# Side-chain substitutions in a minibinder against an archaeal methyltransferase domain-containing protein

A surface that mixes nonpolar and charged groups poses a chemical problem: a binder must cover the former without stripping water from charges it cannot pair. The site on this archaeal methyltransferase domain-containing protein was such a surface, formed mainly by helices and loops. All structures and binding effects described here were computed, and none was tested experimentally.

Target sequence: MEHHNYDRVRQMREDHIPFARIEELVNAGRGDVIIDFGSGDGFYAVKFAQLIGDGMVYAFEHNSAGVDAIRKNIASNGIKNVQIIEKDICSSDLPGGFNKVFFSNVFHDLDCQDKLLDQLGRVAGLEITFIEFKPDTPFGPPRDIRFSSEELAGKLGRHGFDLVKEIEFEYHYAQKYRARQNR

Starting binder, 69 residues: PPDVDAYDEDELLFVIMMSYKEAKEEAKENGEELTDEELVEVIVEKVQDFYDEEIDKDSLREKVKERLN

The two are predicted to dock like this:
Amino acid sequence: MEHHNYDRVRQMREDHIPFARIEELVNAGRGDVIIDFGSGDGFYAVKFAQLIGDGMVYAFEHNSAGVDAIRKNIASNGIKNVQIIEKDICSSDLPGGFNKVFFSNVFHDLDCQDKLLDQLGRVAGLEITFIEFKPDTPFGPPRDIRFSSEELAGKLGRHGFDLVKEIEFEYHYAQKYRARQNR
Amino acid sequence: PPDVDAYDEDELLFVIMMSYKEAKEEAKENGEELTDEELVEVIVEKVQDFYDEEIDKDSLREKVKERLN
């Protein structure tokens, strides 16, 4: 019963946010080390792990049901290069060596947005990708914590990131950022 | 029955979003205009049907109301 629902949700996700579009945007490749913040059931973590060869995905998820789902997803796909970090994003030290960061529908909920972005801005050449709800949809997180694409770009710019590309979907947008070079 | 906190939030949001879309399409096809309260209840039923299990209705209703804004 529960397994049928996982497949249906993944198809619904594919219909609304096709992974091919996210794959192109993130452009994960061999040797990449990616942090997947708020990994959920590990959908993106597993997908990225399959693209990076000898790289690594660090999947942050503090909810124990989510962690269990990630473990099952890893096992069923034969994944060897995902490390689960069962901790709150805002109270954790970050693993070293990462060059990519991914936030799927989680950044708006974080209490440590500015602190985290300051920390990430110190990583030379870092790329960050966000998926967020559009501000004007009739459905999504509370309106007062949503970001328009312009508001998110403004916040990232203040923390040393330049917008590289944006993709629009029916209810969401995705944005990729790159850390500015120190000079 | 389990509370909504037992579910992956990103997954649940997709299910609620699709239930919303289906409810609006069905109401339009039937020539109906749902009140906000009626819409929430239709969405709750569709989410229960999607998971094919009982979810604590009070917690689910609250989550749906938070996301319909």
């Amino acid at each position: 019963m529960e397994h049928h629902n996982y497949d249906r949700v993944r198809q619904m996700r594919e219909d609304h946010i096709p992974f091919a579009r996210i794959e192109e945007l993130v452009n994960a490749g061999r040797g990449d080390v990616i942090i997947d913040f708020g990994s959920g059931d590990g959908f993106y973590a597993v997908k990225f792990a399959q693209l990076i060869g000898d790289g690594m995905v660090y999947a942050f998820e503090h909810n124990s049901a989510g962690v269990d789902a990630i473990r099952k997803n890893i096992a069923s796909n034969g994944i060897k290069n995902v490390q689960i970090i069962e901790k709150d994003i805002c109270s954790s030290d970050l693993p070293g060596g990462f060059n990519k960061v991914f936030f799927s529908n989680v950044f708006h909920d974080l209490d440590c947005q500015d602190k985290l972005l300051d920390q990430l801005g110190r990583v030379a050449g870092l790329e960050i990708t966000f998926i967020e709800f559009k501000p004007d949809t009739p459905f999504g997180p509370p309106r007062d914590i949503r970001f328009s694409s312009e508001e998110l770009a403004g916040k990232l710019g203040r923390h040393g990131f330049d917008l590289v590309k944006e993709i629009e979907f029916e209810y969401h947008y995705a944005q990729k950022y790159r850390a500015r070079q120190n000079r | 029955p389990p509370d909504v906190d037992a579910y992956d939030e990103d997954e649940l949001l997709f299910v609620i979003m699709m239930s919303y879309k289906e409810a609006k399409e069905e109401a339009k096809e039937n020539g109906e205009e749902l009140t906000d309260e009626e819409l929430v209840e239709v969405i709750v039923e569709k989410v229960q049907d999607f998971y094919d299990e009982e979810i604590d209705k009070d917690s689910l209703r609250e989550k749906v109301k938070e996301r319909l804004n």

At each step, a script applied substitutions to the current lead, the best design so far.

## Step 1: E11H, F14I, I16K, F50Q

In binder helix 1, Glu11 touched target Val9, Phe14 touched target Arg13, Ile17 and His172, and Ile16 touched target Phe139. Binder Phe50, in helix 2, lay against target Asn5, Arg8, Val9 and Met12. The substituted form was predicted to grip the target less tightly and was discarded. No reliable pose emerged, possibly because several nonpolar contacts were weakened together.

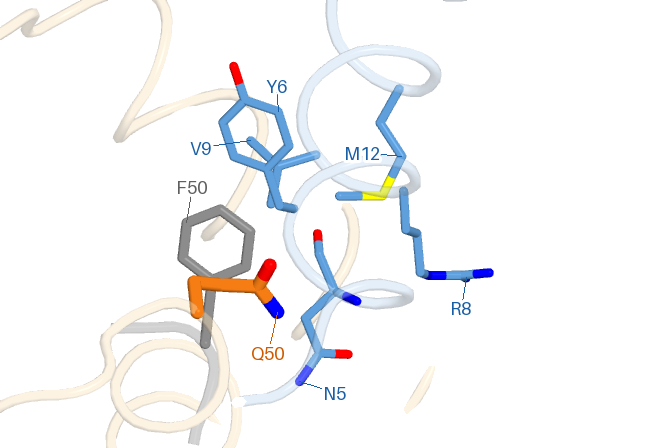
F50Q is shown near target Asn5, Val9 and Met12, with the old side chain gray, the new one orange and target residues blue. In every panel, a dashed line is a polar contact in that particular model; the description keeps to bonds found in a majority of the models.

## Step 2: D8N, E11Y, L13P, Y20R

Binder loop residue Asp8 touched target Gly40. In helix 1, Glu11 touched target Val9, Tyr20 touched target Pro138, and Leu13 had no stable partner. In this binder, the substitutions reduced predicted binding and were dropped. The binder could not be placed with confidence; proline, which lacks a backbone amide hydrogen, may have disrupted helix 1.

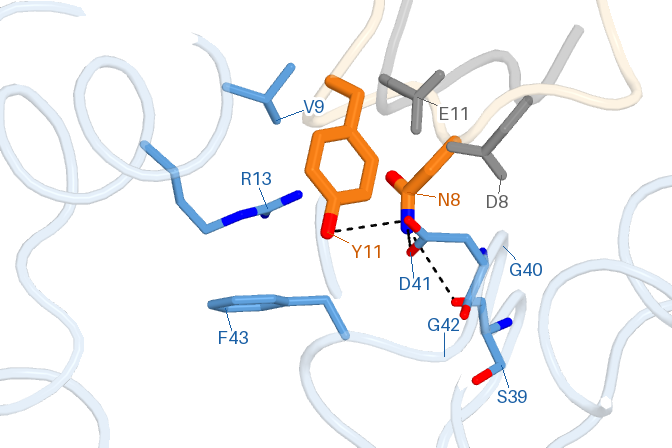
E11Y and D8N are shown near target Val9, Arg13, Gly40 and Asp41.

## Step 3: E9H, R67S

Binder Glu9, in helix 1, sat near the like charge of target Asp109. Binder Arg67, in helix 3, touched target Pro141 and shared a backbone hydrogen bond with target Gly140. The pair was binding-neutral in the prediction and was not kept. His9 hydrogen-bonded to target Asp109, while Ser67 retained only the backbone bond, so a gain and a loss may have cancelled.

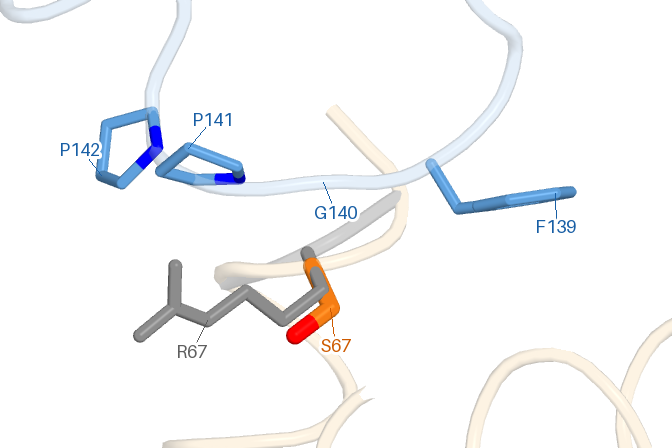
R67S is shown near target Gly140 and Pro141.

## Step 4: F14Y, D52F

Binder Phe14 rested on target Arg13, Ile17 and His172, and loop residue Asp52 grazed target Asn5. The F14Y/D52F form was expected to grip about as tightly, leaving the current lead unchanged. Tyr14 met target Val9, Met12 and Arg13, and Phe52 reached target Met1 and Glu2. The added contacts brought no evident benefit.

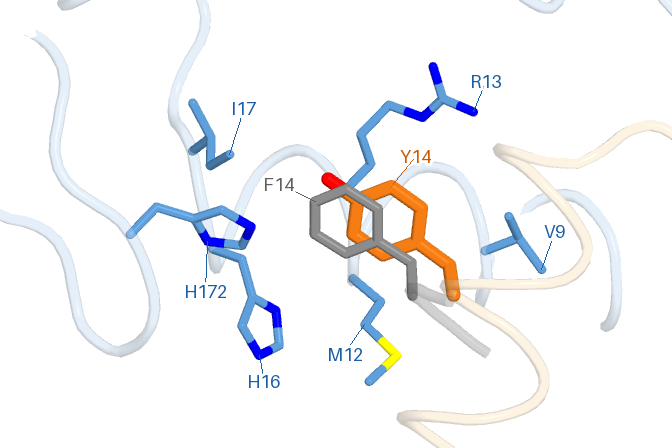
F14Y is shown near target Val9, Met12 and Arg13.

## Step 5: D8Y, K21F

Binder Asp8 touched target Gly40, and Lys21 in helix 1 formed a salt bridge with target Glu170. The substitutions did not appreciably alter predicted binding and were set aside. Tyr8 contacted target Gly40 and Asp41, and Phe21 contacted target Tyr171. This packing may have compensated for the lost salt bridge.

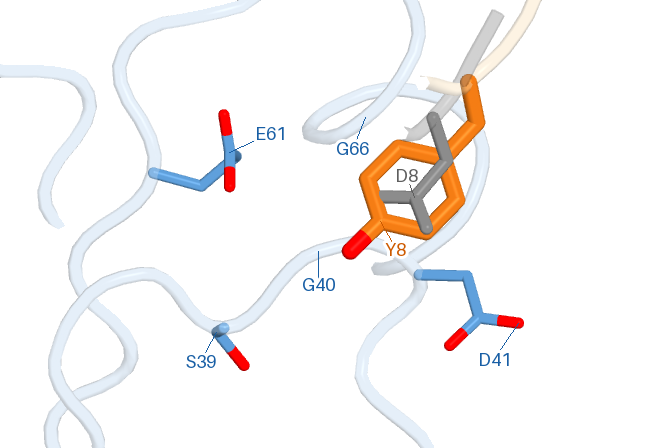
D8Y is shown near target Gly40 and Asp41.

## Step 6: M18F, N69Q

Binder Met18, in helix 1, touched target Met12 and His16. The binder's terminal Asn69 hydrogen-bonded to target Pro138, Arg143 and Arg146. The pair was computed to be binding-neutral and was not retained. Phe18 kept only target Met12, and Gln69 only a backbone hydrogen bond to target Arg143, suggesting that the lost contacts contributed little.

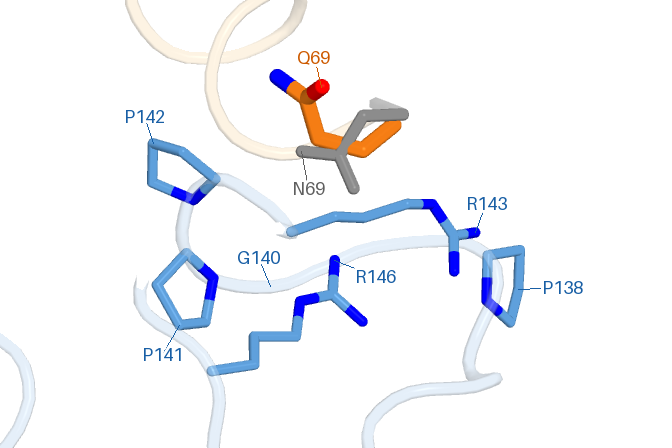
N69Q is shown near target Pro138, Arg143 and Arg146.

## Step 7: Y51S, R67T

Binder loop residue Tyr51 and helical Arg67 made backbone hydrogen bonds to target Asn5 and Gly140, respectively. This form was predicted to grip about as tightly, and the current lead stood. Ser51 only grazed target Asn5, while Thr67 kept its bond and touched target Phe139. Neither original side chain appeared essential.

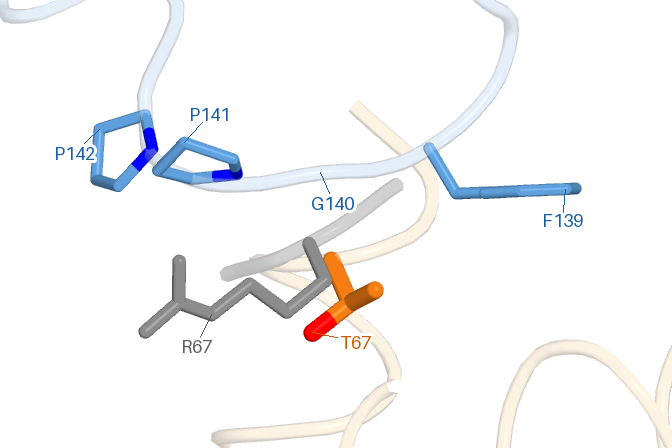
R67T is shown near target Phe139 and Gly140.

## Step 8: E9Q, I16L

Binder Glu9 lay near the acidic target Asp109, and Ile16 rested on target Phe139. The pair was a predicted gain for binding, and this design became the current lead.

Neutral Gln9 removed the like-charge pairing, and Leu16 stayed on target Phe139. Binder Leu13 and Lys21 gained contacts with target Asn105 and His16, respectively, although binder Asp10 approached target Asp41. Charge relief and leucine's greater helix propensity may both have helped, but the same repulsion had disappeared in steps 3 and 5 without a net gain.

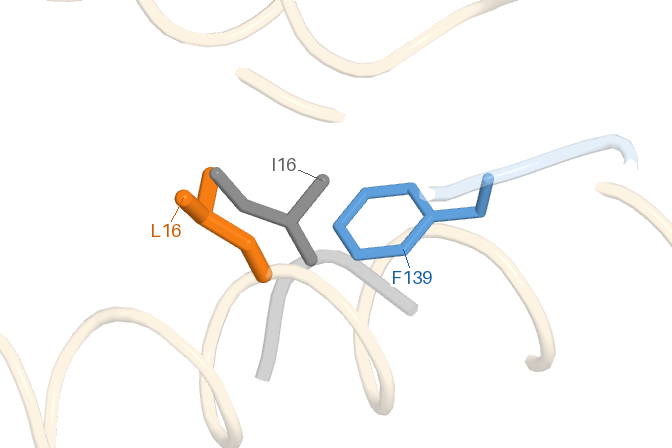
I16L is shown near target Phe139.

## Step 9: M17Q, E22V

In binder helix 1, Met17 sat among target His16, Phe139, Tyr171 and His172, and Glu22 formed a salt bridge with target Arg8. The substitutions sharply reduced predicted binding and were rejected. The pose shifted: Gln17 hydrogen-bonded to the target Phe139 backbone but left both histidines, and Val22 had no stable partner. Placing a polar amide among aromatic rings and removing the salt bridge were both plausible costs.

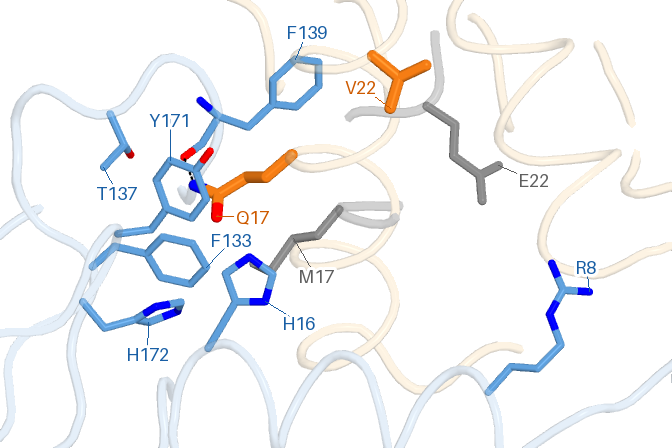
M17Q and E22V are shown near target Arg8, His16, Phe139 and Tyr171.

## Step 10: Y20Q, F50Q

Binder Tyr20 covered target Pro138 and Phe139, while Phe50 contacted target Asn5 and Val9. The Y20Q/F50Q form was predicted to grip far less tightly and was discarded. No dependable pose was found. Glutamine probably could not replace the broad nonpolar face of one or both rings.

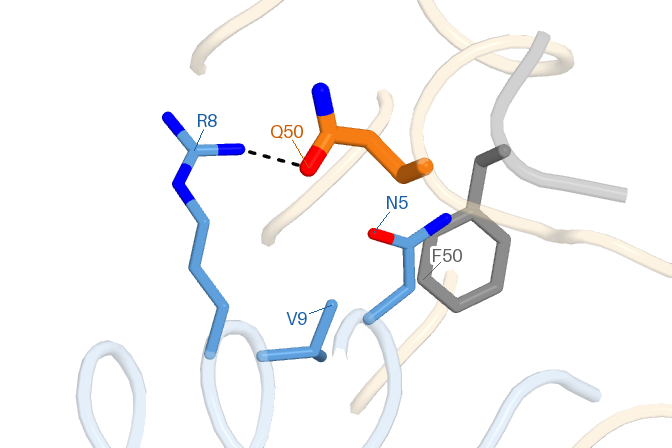
F50Q is shown near target Asn5, Arg8 and Val9.

## Step 11: L16R, F50Y

Binder Leu16 touched target Phe139, and Phe50 touched target Asn5 and Val9. In this binder, the pair greatly reduced modelled binding and was dropped. The pose was too uncertain to assign contacts. A charge at position 16 or a hydroxyl at position 50 may have been costly to bury.

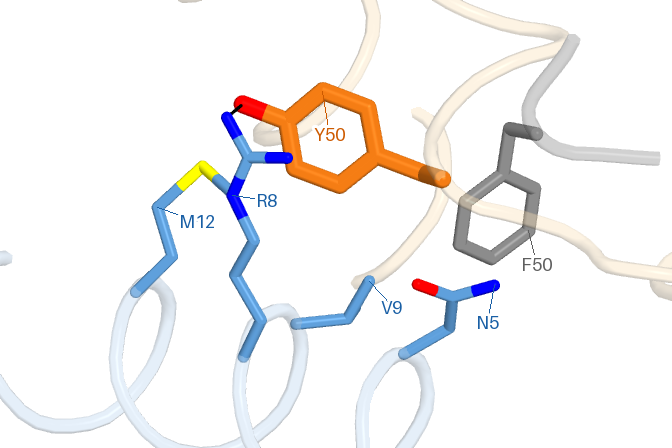
F50Y is shown near target Asn5, Val9 and Met12.

## Step 12: F14Y, V15L, K21F, N69I

Binder Phe14 touched target Arg13, and its helix neighbor Val15 grazed target Val9. Binder Lys21 bonded to target His16 and Glu170, and Asn69 to the backbone of target Pro138 and Gly140. The set was a large predicted loss for binding and was rejected.

Tyr14 touched target Met12, Arg13 and His172, and Phe21 touched target Tyr171, while Leu15 and Ile69 made only marginal contact. Lost polar bonds may have mattered, though F14Y and K21F had each been tolerated in earlier combinations.

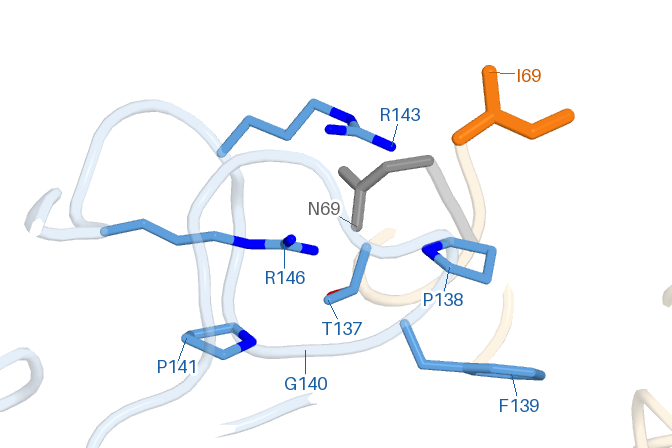
N69I is shown near target Pro138, Gly140 and Arg143.

## Step 13: D8M, K21W

Binder Asp8 lay against the like-charged target Asp41, and Lys21 engaged target His16 and Glu170. This form was expected to grip less tightly and was not kept. Met8 found no stable partner, Trp21 hydrogen-bonded to target Tyr171, and binder Met17 lost target His16 and Phe139. The bulky indole may have disturbed neighboring packing.

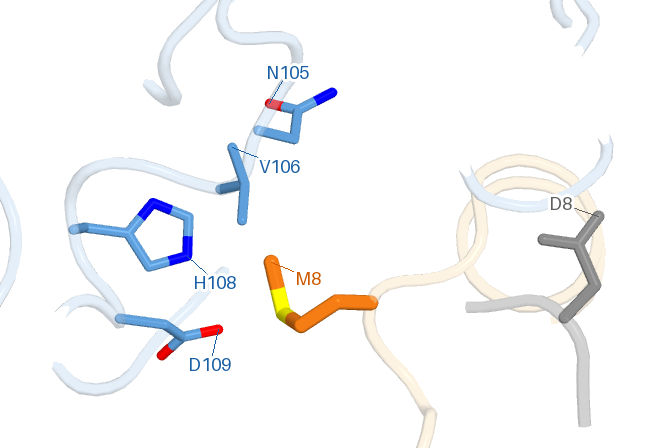
D8M is shown near target Asn105, His108 and Asp109, with the old binder laid onto the new pose.

## Step 14: D5S, D49S

Binder loop residue Asp5 made a backbone hydrogen bond to target Asn63, and Asp49 in helix 2 grazed target Asn5. The substitutions left predicted binding essentially unaltered and were not adopted. Both serines preserved these contacts, which apparently did not require a carboxylate.

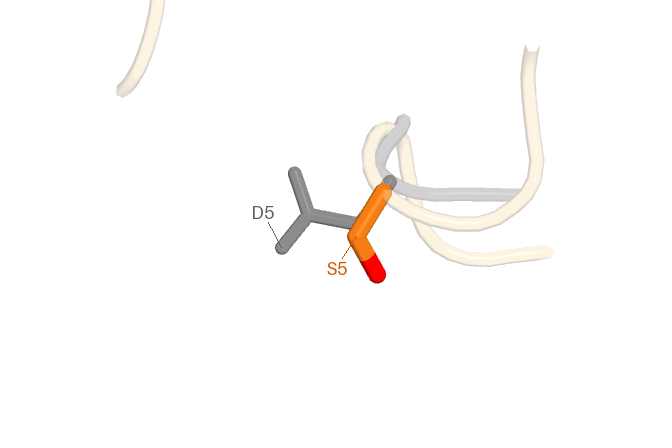
D5S is shown with no target residue close enough to be drawn.

## Step 15: D8V, D52E

Binder Asp8 still lay against target Asp41, while Asp52 had no stable contact. The pair was a computed gain for binding and was carried forward in the current lead.

Val8 packed against target Asp41 and Ala65, and Glu52 grazed target Asn5. Binder Asp10 gained a hydrogen bond to the target Asp41 backbone, and Met17 reached target Phe133. Replacing a repelled carboxylate with a compact nonpolar group was the likelier cause, although D8V was not tested alone.

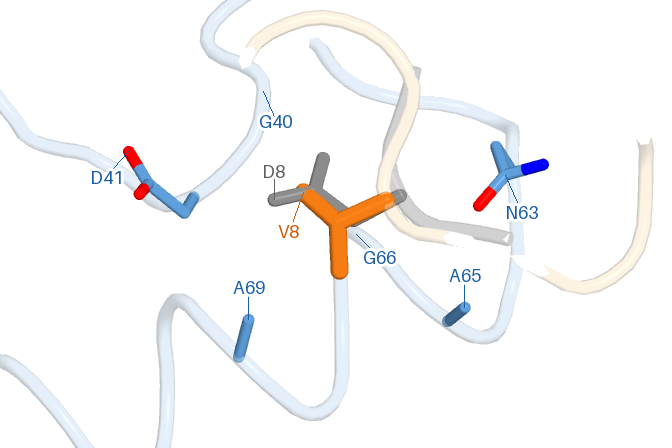
D8V is shown near target Asp41 and Ala65.

## Step 16: V8Y, D49K

Binder Val8 contacted target Asp41 and Ala65, and Asp49 lightly touched target Asn5. The V8Y/D49K form was predicted to grip far less tightly and was discarded.

Tyr8 additionally reached target Tyr6, Gly66 and Ala69, and Lys49 had no stable partner. However, binder Asp5 and Asp10 lost their hydrogen bonds to target Asn63 and Asp41. Tyrosine had been tolerated in place of aspartate in step 5, so it may have disrupted a closer fit that valine allowed.

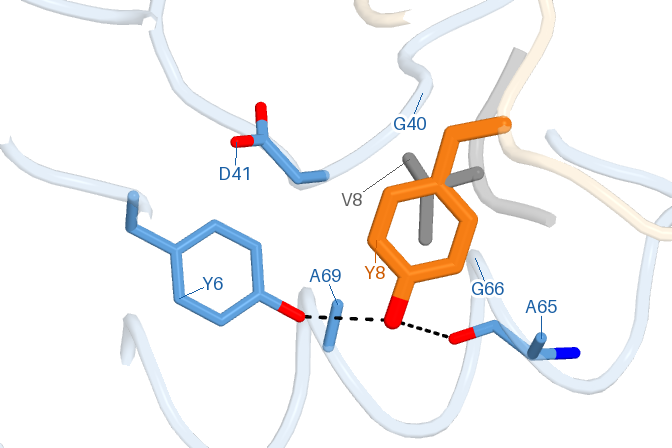
V8Y is shown near target Tyr6, Asp41, Ala65 and Ala69.

## Step 17: D5E, V15I, M18D, R67M

Binder Asp5 bonded to target Asn63, Val15 touched target Val9, and Met18 touched target Arg8, Val9 and Met12. Binder Arg67 engaged target Phe139 and Gly140. In this binder, the substitutions boosted predicted binding, and all four entered the current lead.

Glu5 and Ile15 kept their predecessors' partners, Asp18 retained only target Met12, and Met67 added packing against target Gly140. Binder Val8 gained target Gly40 and Glu11 gained target Val9 and Asp41, while Lys21 lost target His16. Closer packing may have outweighed the losses, but no single substitution could be credited.

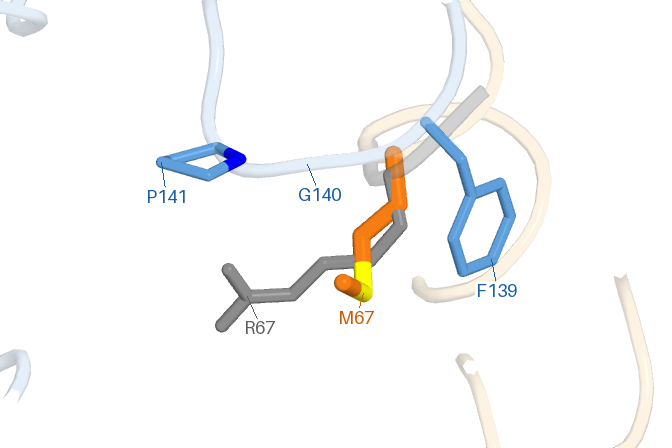
R67M is shown near target Phe139, Gly140 and Pro141.

## Step 18: F14M, M17Y

Binder Phe14 lay on target Arg13, His16 and Ile17, and Met17 sat among target His16, Phe133, Phe139, Tyr171 and His172. The pair was a large predicted loss for binding and was rejected. Met14 kept only target Arg13, and Tyr17 lost both target phenylalanines. A rigid ring probably fitted that pocket less well than flexible methionine, while position 14 lost its broad aromatic face.

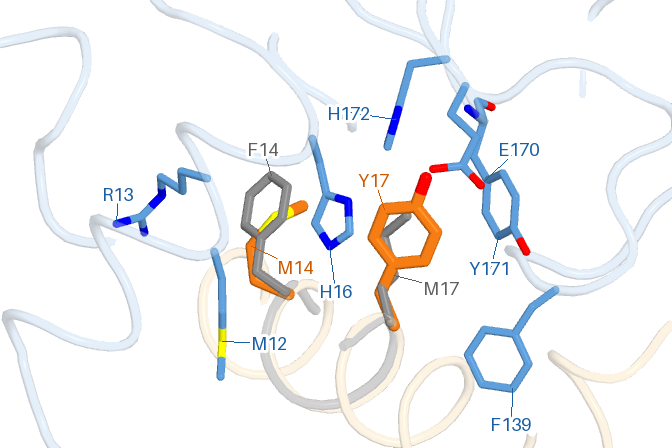
M17Y and F14M are shown near target Arg13, His16, Phe139 and Tyr171.

## Final design and target preferences

The best design came from step 17 and carried D5E, D8V, E9Q, V15I, I16L, M18D, D52E and R67M. Its interface was modelled with confidence, and its predicted binding was far better than that of the starting binder.

Final sequence: PPDVEAYVQDELLFILMDSYKEAKEEAKENGEELTDEELVEVIVEKVQDFYEEEIDKDSLREKVKEMLN

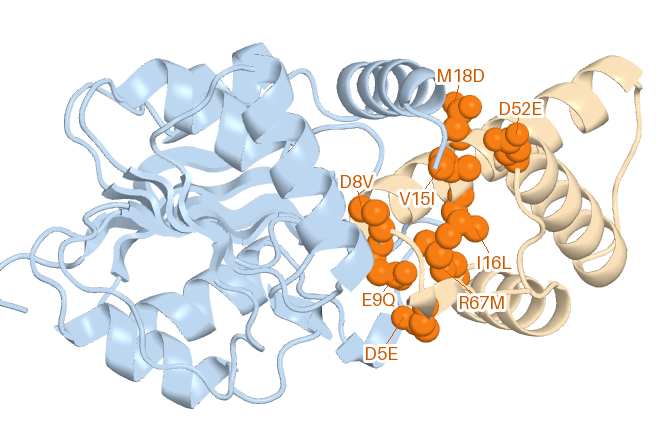
The final complex is shown with the target pale blue, the binder pale orange and side chains that differ from the start as orange spheres.

The predictions favored a largely nonpolar face on binder helix 1: aromatic Phe14 against target Arg13, His16 and Ile17, flexible Met17 in the target's aromatic pocket, and Leu16 and Tyr20 against target Phe139. Binder Phe50 covered the target helix around Val9, and every design that replaced it fared worse, though always alongside other substitutions.

Around this core, the predictions favored compact valine at binder position 8, a neutral residue at 9, and Lys21 paired with target Glu170, although that salt bridge was once lost without net cost. Binder positions 5 and 67 hydrogen-bonded through the backbone and accepted varied side chains. The changes to avoid, as inferred from combined substitutions, were polar or charged groups at binder positions 16, 17, 20 and 50, a nonaromatic residue at 14, a large ring in place of Val8 or Met17, and proline within helix 1.